An exposed protein surface poses a mixed chemical problem: greasy side chains need covering, while polar groups need partners as good as the water they give up. The target here is the beta subunit of DNA polymerase III from Desulforamulus profundi, possibly just one domain of it, and the binder is an 82-residue minibinder. Every structure and binding effect below is computed, and none has been measured.

Target sequence: MVKTNVVKKDINKIIQALQQKNIRVNYIVLYGSHAKEKAEKDSDIDIAVISPDFGQDPLNDSKLVYKSIFTLDIEPNFDVKTYSPEEFEKSDHFLCKK

Starting binder: EEEEEEEEELKLFFLVVPDSDEGGEEGEPYFADFYYDPNLSDEENIERFRRLMEEAVEESGDPELKAIFAKLLREYEAFLRQ

Co-folded model of the target and the binder:
Amino acid sequence: MVKTNVVKKDINKIIQALQQKNIRVNYIVLYGSHAKEKAEKDSDIDIAVISPDFGQDPLNDSKLVYKSIFTLDIEPNFDVKTYSPEEFEKSDHFLCKK
Amino acid sequence: EEEEEEEEELKLFFLVVPDSDEGGEEGEPYFADFYYDPNLSDEENIERFRRLMEEAVEESGDPELKAIFAKLLREYEAFLRQ
Repeated sequence: MVKTNVVKKDINKIIQALQQKNIRVNYIVLYGSHAKEKAEKDSDIDIAVISPDFGQDPLNDSKLVYKSIFTLDIEPNFDVKTYSPEEFEKSDHFLCKK
Repeated sequence: EEEEEEEEELKLFFLVVPDSDEGGEEGEPYFADFYYDPNLSDEENIERFRRLMEEAVEESGDPELKAIFAKLLREYEAFLRQ
């Protein structure tokens, strides 16, 4: 079981790393651990990072977040999606994705 | 033996709102976190989620956050009804 307090500390570290690279973080949405069976089998935690600085180069956007996670030696396997605020607002069924 | 710690299933939605204050001296992120309470009904948990999000909007002062929360609330309701 992943403890919430550890995840919050990890999220704070990711935010700080992005801010040091001049990436503004408006929102981070954490989801994905819904039932014990699902959490143990595929990915542990899904994370969406919403930044007004994202959207122009999506491959680089997600790479920056994954690089921060790796560099910080964060234990949970986060499945990362990056969005601009407009992209996130227009997305459908965000929480229902598998 | 019952050496069970509190069971914490991660059914959590963090919303981190960056500090929007001009000045930048206290740019600490804000967390609005939510845990499903299995002792409450789905409807009661949805209401708890709504209240938490409304409080976060008021504390942040960010009008864009309101639209984000409306989306998250609708998707959370749909998720629970799956």

At the start, binder K11 and F13 in the first strand rest on target H34 and L30, and binder F31 in the second strand rests on target K8. From the second helix, binder I68 meets target Y27, while binder K71 and E75 lie along the target's stretch from F88 to L95. Each mutant is built on the best design so far and compared with it.

What is the expected binding outcome of L10S+F31K+E64F? Binder L10 has no steady contact, F31 lies against target K8, and helix residue E64 grazes target Y27. Probably unchanged binding, so the starting design stays. The pose shifts: F64 settles against target Y27, I50 and P85, and binder F14 makes a backbone hydrogen bond with target L30. However, S10 and K31 hold nothing, and binder K11 leaves target H34. Gains and losses may cancel.

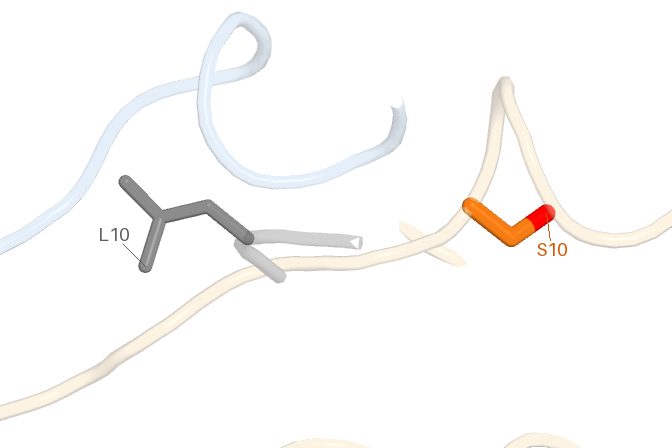
L10S, with the old binder laid onto the new pose, the old side chain gray and the new one orange; target residues, blue in the close-ups, are too distant to appear here. Dashes in these pictures mark polar contacts in a single prediction; the text goes by what most predictions agree on, which may be fewer bonds.

Is the D19Q+D42Y mutant predicted to bind more strongly? Neither D19, in a binder loop, nor D42, in the first helix, touches the target steadily. No, it appears comparable, and is set aside. Q19 only brushes target N26 and Y42 stays out of contact. Binder P29 picks up target N12, apparently too little to matter.

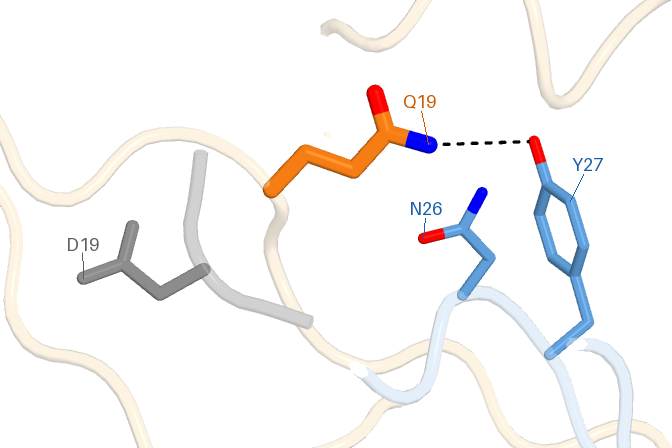
D19Q with target N26 and Y27.

Does V16Y+K71D favour predicted binding or disfavour it? Binder strand residue V16 skims target Y27 and I28, whereas K71 packs against target F88 and E89 and hydrogen-bonds to S91. It disfavours it, and is dropped. The mutant has no reliable pose from which to read contacts. Aspartate would lack lysine's reach and bring negative charge near target E89, and tyrosine might crowd the strand, but either could be responsible.

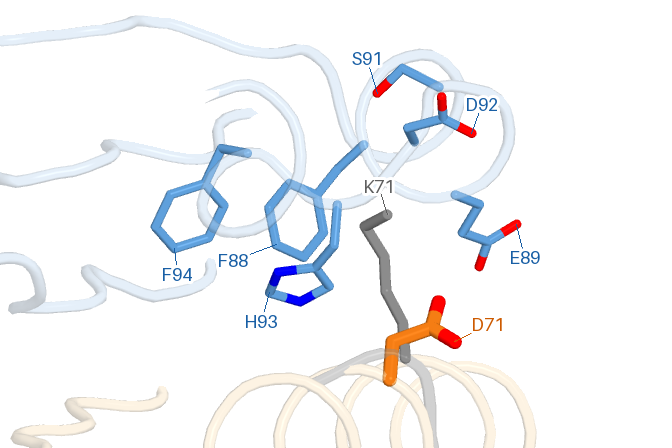
K71D with target F88, E89 and S91 through F94.

What is the modelled effect of P18G+L72M on binding? Binder loop residue P18 makes no lasting contact, and helix residue L72 lightly touches target V29, F88 and L95. Neutral, so neither is kept. In a shifted pose, M72 rests on target V29, G18 grazes N26 and Y27, and binder F13 gains a backbone bond with target G32 and packing against I45. This looks like an alternative fit of similar quality.

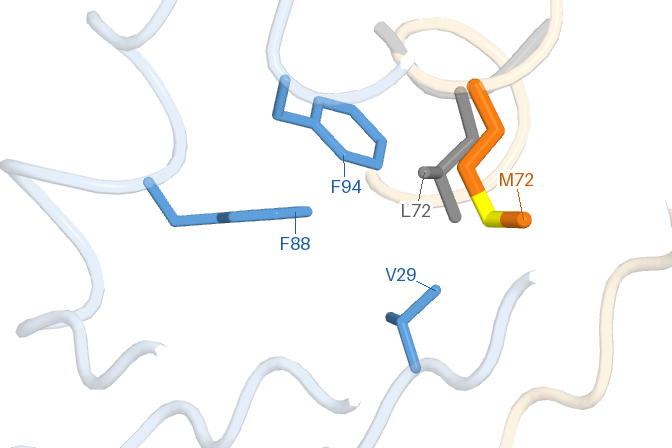
L72M with target V29, F88 and F94.

How is predicted binding affected by E75D+F79Y? In the binder's second helix, E75 lies on target H93, F94 and L95 and bonds to the F94 backbone, while F79 brushes target L95 and C96. It isn't, really, and the starting design stands. The shorter D75 keeps target F94 and L95 but loses H93 and the hydrogen bond. Y79 touches much what phenylalanine did. The lost bond may be worth little at this stage.

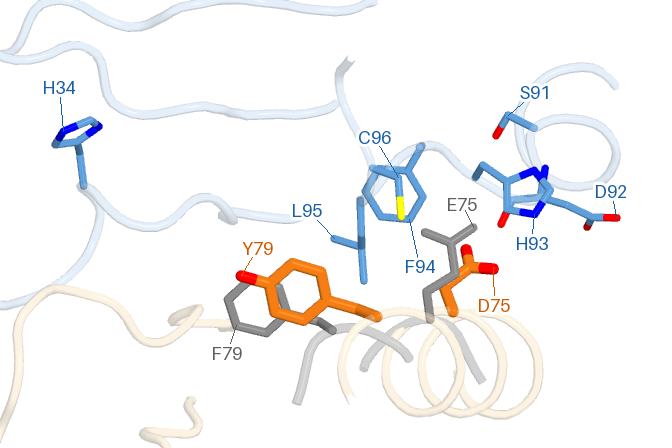
E75D and F79Y with target H34 and S91 through C96.

What does L15V+L65A+F79Y do to the computed affinity? Binder strand residue L15 only skims target Y27, I28 and V29, helix residue L65 has no steady partner, and F79 grazes target L95 and C96. It raises it, and all three substitutions are carried forward. V15 packs against target I11 and I28 and pairs backbones with I28, while binder V17 now pairs with target N26. A65 lies against target Y27 and hydrogen-bonds to it through its own backbone. Y79 remains peripheral. Valine suits strands, and smaller side chains may let the backbones close up, though no single substitution can be credited.

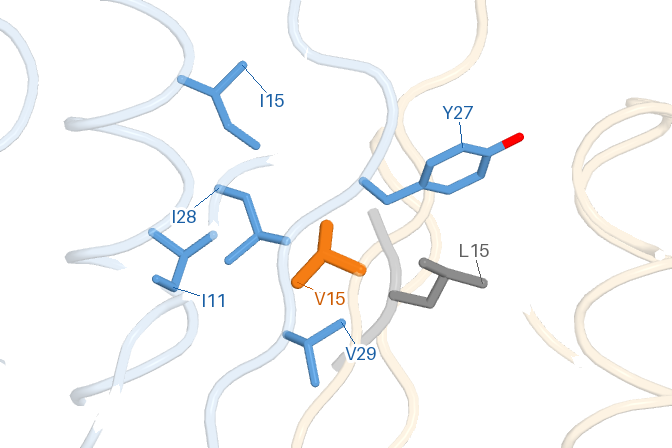
L15V with target I11, I15, Y27, I28 and V29.

What binding outcome is expected from K11Y+F13L? In the binder's first strand, K11 now pairs backbones with target G32, and F13 pairs with target L30 while covering T4, V7 and L30. Probably improved binding, making this the best design so far. Both backbone pairings survive. Y11 adds packing on target L30, and L13 keeps L30 while giving up T4 and V7. The ring and the leucine may share this hydrophobic patch more comfortably than the old pair did.

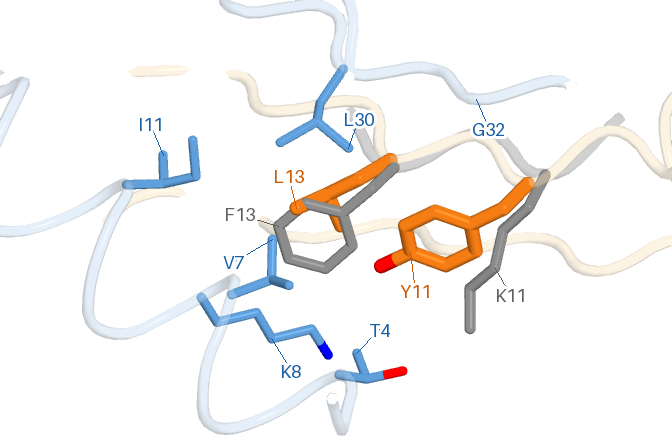
F13L and K11Y with target T4, V7, K8, I11, L30 and G32.

Is E7N+E9D predicted to strengthen binding? Binder loop residue E7 has no regular contact, and strand residue E9 pairs backbones with target H34. No, it appears comparable, and is not retained. N7 stays free, D9 merely brushes target G32, S33 and H34, and binder P29 gains target N12. The pairing at this end of the strand seems to contribute little.

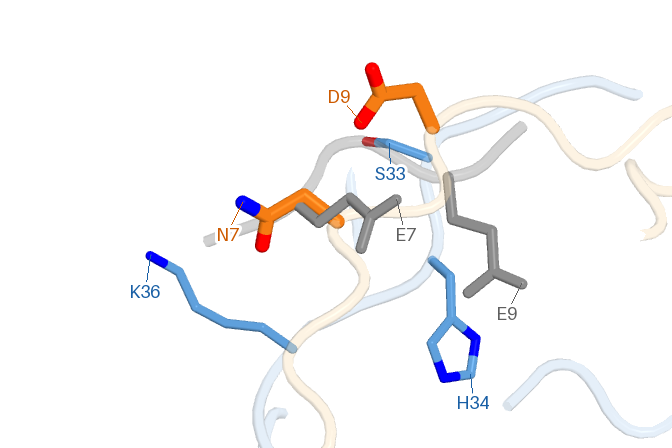
E9D and E7N with target S33, H34 and K36.

Does E7D+E9D, which keeps both negative charges, favour or disfavour modelled binding? Again, binder E7 is unengaged and E9 is paired with target H34. Neither, it seems, so both glutamates stay. D7 grazes target A35, and D9 loosens as before. Position 7 appears indifferent among these polar side chains, as might be expected of a residue mostly in water.

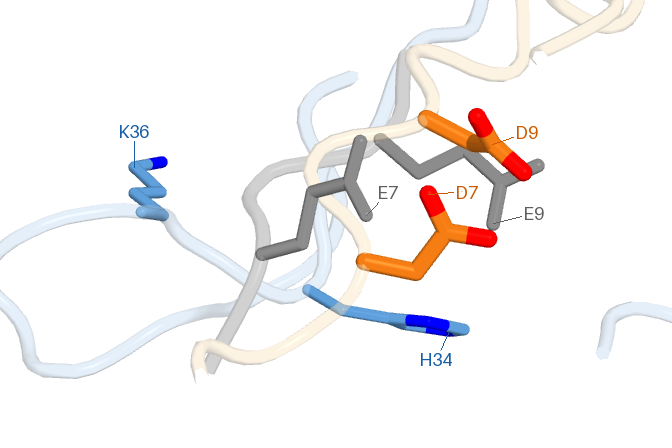
E9D and E7D with target H34 and K36.

What is the predicted effect of D19Q+A78R? Neither binder D19 in the loop nor A78 in the second helix holds the target steadily. Positive, and both are adopted. Q19 hydrogen-bonds to target N26 and the V25 backbone. R78 forms a salt bridge with target D92 and bonds to its backbone, while binder Y79 and Q82 settle on target K97. Arginine's length and charge suit that acidic loop. D19Q made no difference earlier alongside D42Y, so the gain could come from R78, from a strand now better placed to present Q19, or from both.

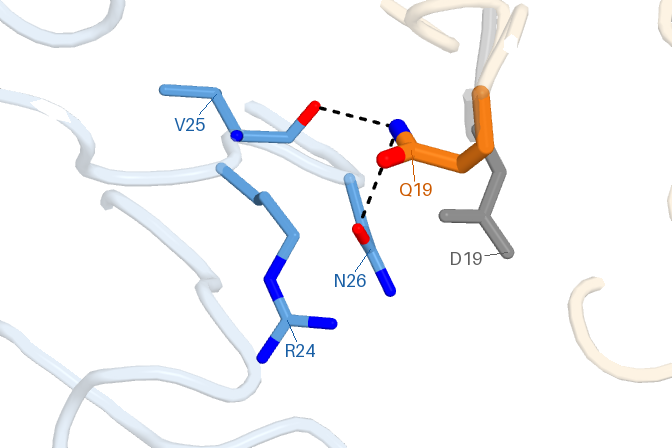
D19Q with target R24, V25 and N26.

How is computed binding affected by E9K+F14W+Q19I? Binder E9 now only skims target G32 to H34, strand residue F14 sits on target V29, and Q19 bonds to target V25 and N26. Very negatively, and the mutant is discarded. K9 stays marginal, W14 lies on target Y27 instead of V29, and I19 loses the hydrogen bonds, which its side chain cannot make. Binder L12 gains target V29, but binder D62, A67 and E75 lose packing on target Y27, E89 and D92, respectively. The bulky tryptophan may disturb the helix side of the interface, though the blame cannot be divided.

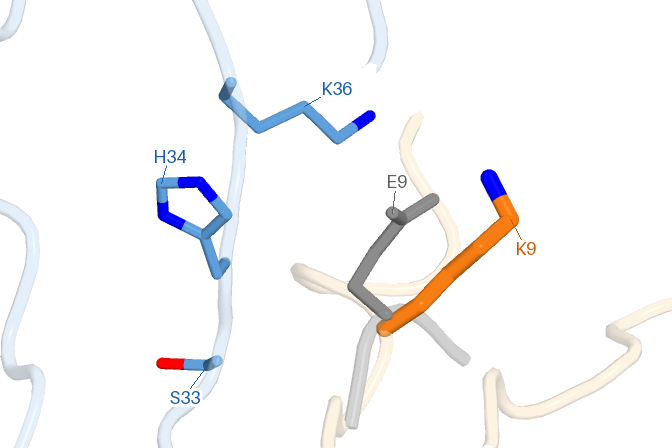
E9K with target S33, H34 and K36.

What does E8A+E26S+E75D do to predicted affinity? Binder loop residues E8 and E26 have no steady partners. E75 spans target D92 to L95 and bonds to the F94 and L95 backbones, at the price of sitting near the like charge of D92. Nothing meaningful, so none is kept. A8 brushes target S33, S26 stays free, and D75 retains only target L95. Neighbouring binder residues rearrange, with both gains and losses. Relief from repulsion may offset the missing bonds.

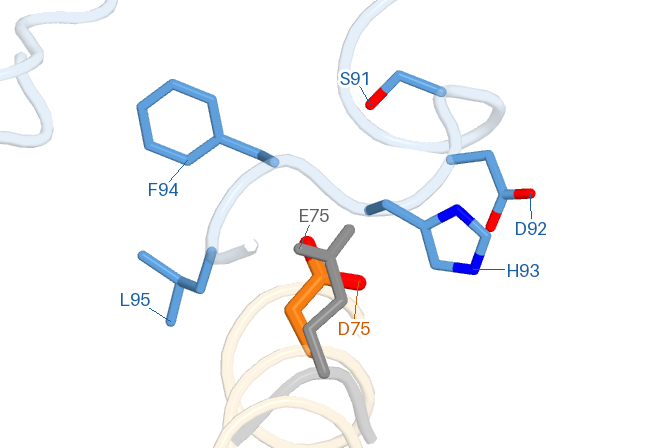
E75D with target S91 through L95.

What is the expected outcome of E9D+A67R? Binder E9 lightly touches target G32 to H34, and helix residue A67 rests on target E89. Probably unchanged binding, and the best design so far stands. D9 remains marginal. R67 makes a salt bridge with target E89, but binder R78 loses its bond to the target D92 backbone. An exposed charge pair competes with water, which may explain why it earns so little.

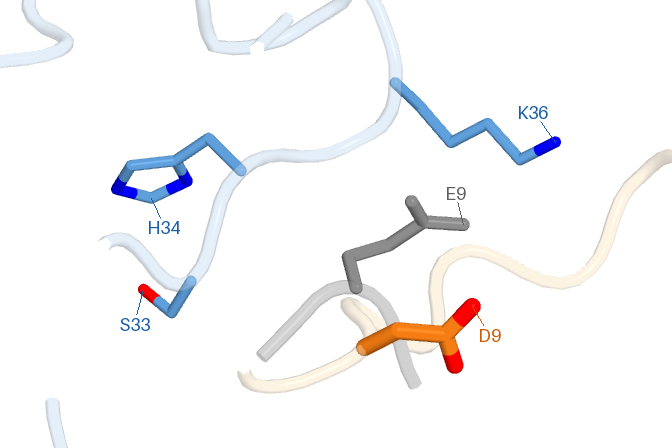
E9D with target S33, H34 and K36.

Is E9D+E75D predicted to bind more strongly? Binder E9 skims the end of the target strand, while E75 grips the target loop from D92 to L95. No, it appears comparable, and is left behind. D9 still makes only glancing contact, and D75 again retreats to target L95. Binder K71 trades its bond to the target F88 backbone for packing on S91. Aspartate seems tolerated at 75, perhaps because it gives up the repulsion along with the bonds.

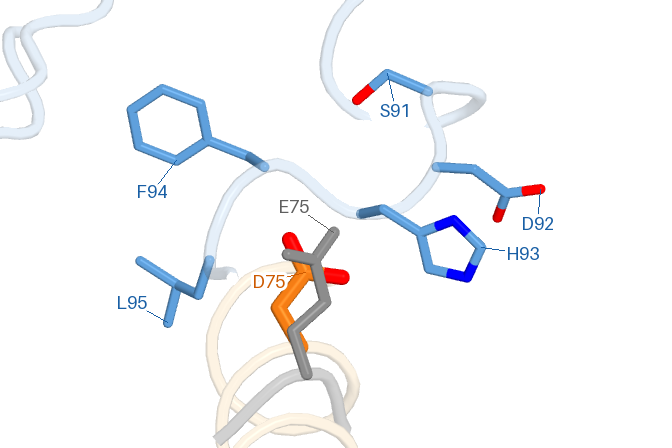
E75D with target S91 through L95.

Does K71F+E75F favour or disfavour predicted binding? Binder K71 hydrogen-bonds to target S91 and the F88 backbone, and E75 to the target F94 and L95 backbones. It disfavours it, so the charged pair stays. F71 packs against target F88, S91 and F94, and F75 against L95, but their hydrogen bonds vanish, as does the one from binder R78 to the target D92 backbone. The rings probably cover polar groups without satisfying them. Since E75D also sheds its bonds without evident cost, the loss at 71 or the added bulk may matter more.

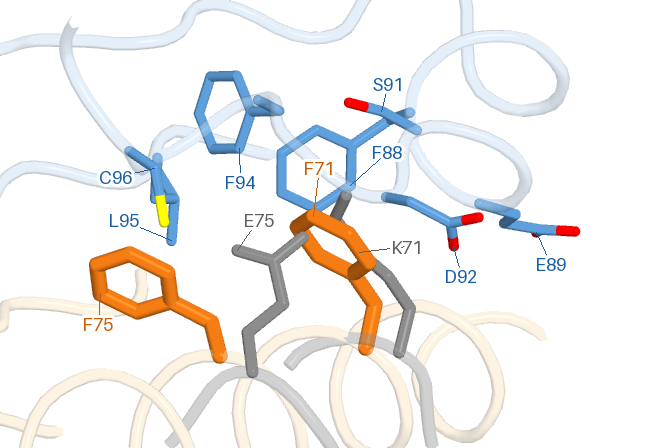
E75F and K71F with target F88, E89, S91, D92 and F94 through C96.

What, is the modelled effect of L13V+V15I? On the binder strand, L13 packs against target K8 and L30, and V15 against target I11 and I28. Negative, and neither is retained. Backbone pairing persists, but V13 no longer reaches target K8, and I15 exchanges target I11 for L30. Binder Y11 and F31 also lose target L30 and N12, respectively. The swap conserves overall size, which suggests that where the bulk sits is what counts.

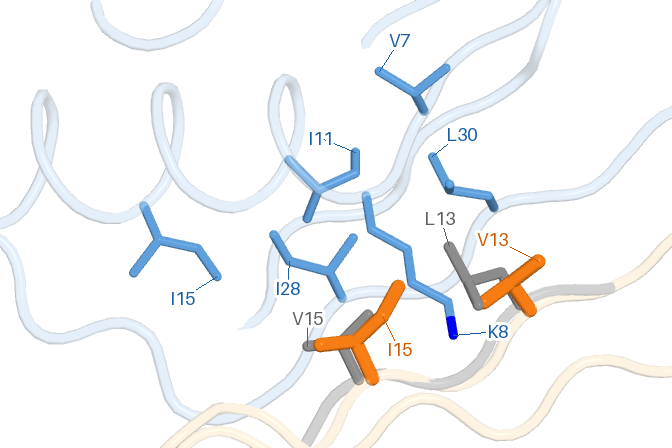
V15I and L13V with target V7, K8, I11, I15, I28 and L30.

How is predicted binding affected by G24L+Y76F? Binder loop residue G24 has no steady contact, and helix residue Y76 just grazes target L95. Positively, and both are carried forward. L24 remains out of contact and F76 still only grazes target L95, although binder L12 gains packing on target V29. These contacts do not really explain the gain; an effect on the binder's own fold is possible.

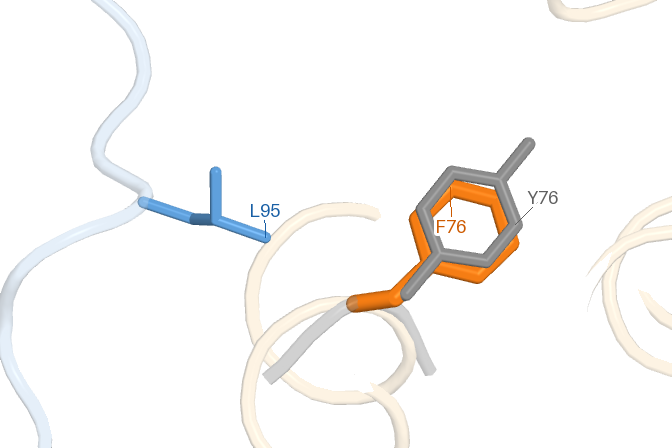
Y76F with target L95.

That mutant is the best design overall, and is predicted to bind far better than the start, with a confidently modelled interface. It carries K11Y+F13L+L15V+D19Q+G24L+L65A+Y76F+A78R+F79Y.

Final binder: EEEEEEEEELYLLFVVVPQSDEGLEEGEPYFADFYYDPNLSDEENIERFRRLMEEAVEESGDPEAKAIFAKLLREFERYLRQ

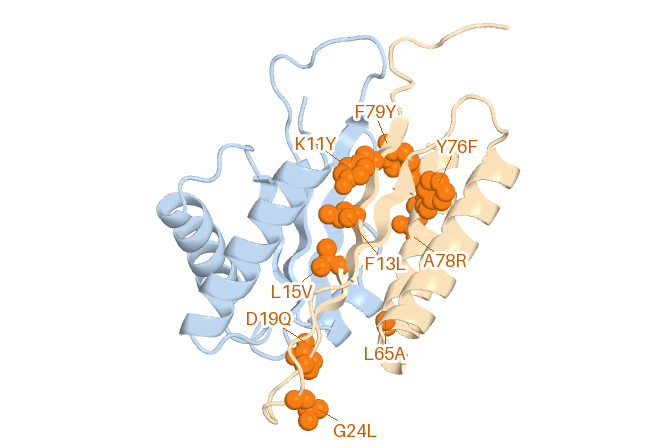
The whole final complex, with the target pale blue, the binder pale orange and the side chains that differ from the start as orange spheres.

For this target, the predictions favour a binder strand that pairs backbones with target N26, I28, L30 and G32 through binder positions 17, 15, 13 and 11. Its side chains should be hydrophobic and closely sized: tyrosine at 11 and leucine at 13 over target L30, valine at 15 against target I11 and I28, and phenylalanine at 14 on target Y27 and V29. Just beyond the strand, glutamine at 19 offers hydrogen bonds to target V25 and N26.

Along the helix, they favour a small residue at 65 beside target Y27, hydrophobic ones at 68 and 72 against target F88, and polar partners for the loop that follows. Lysine at 71 serves target S91, arginine at 78 serves target D92, and either acid is accepted at 75. Polar exchanges at 7 and shortening the acid at 9 make little predicted difference.

The combinations to avoid, each judged as a group, are V16Y+K71D, K71F+E75F, L13V+V15I and above all E9K+F14W+Q19I. Together they suggest preserving the fit of the strand and leaving the target's polar loops with hydrogen-bonding partners.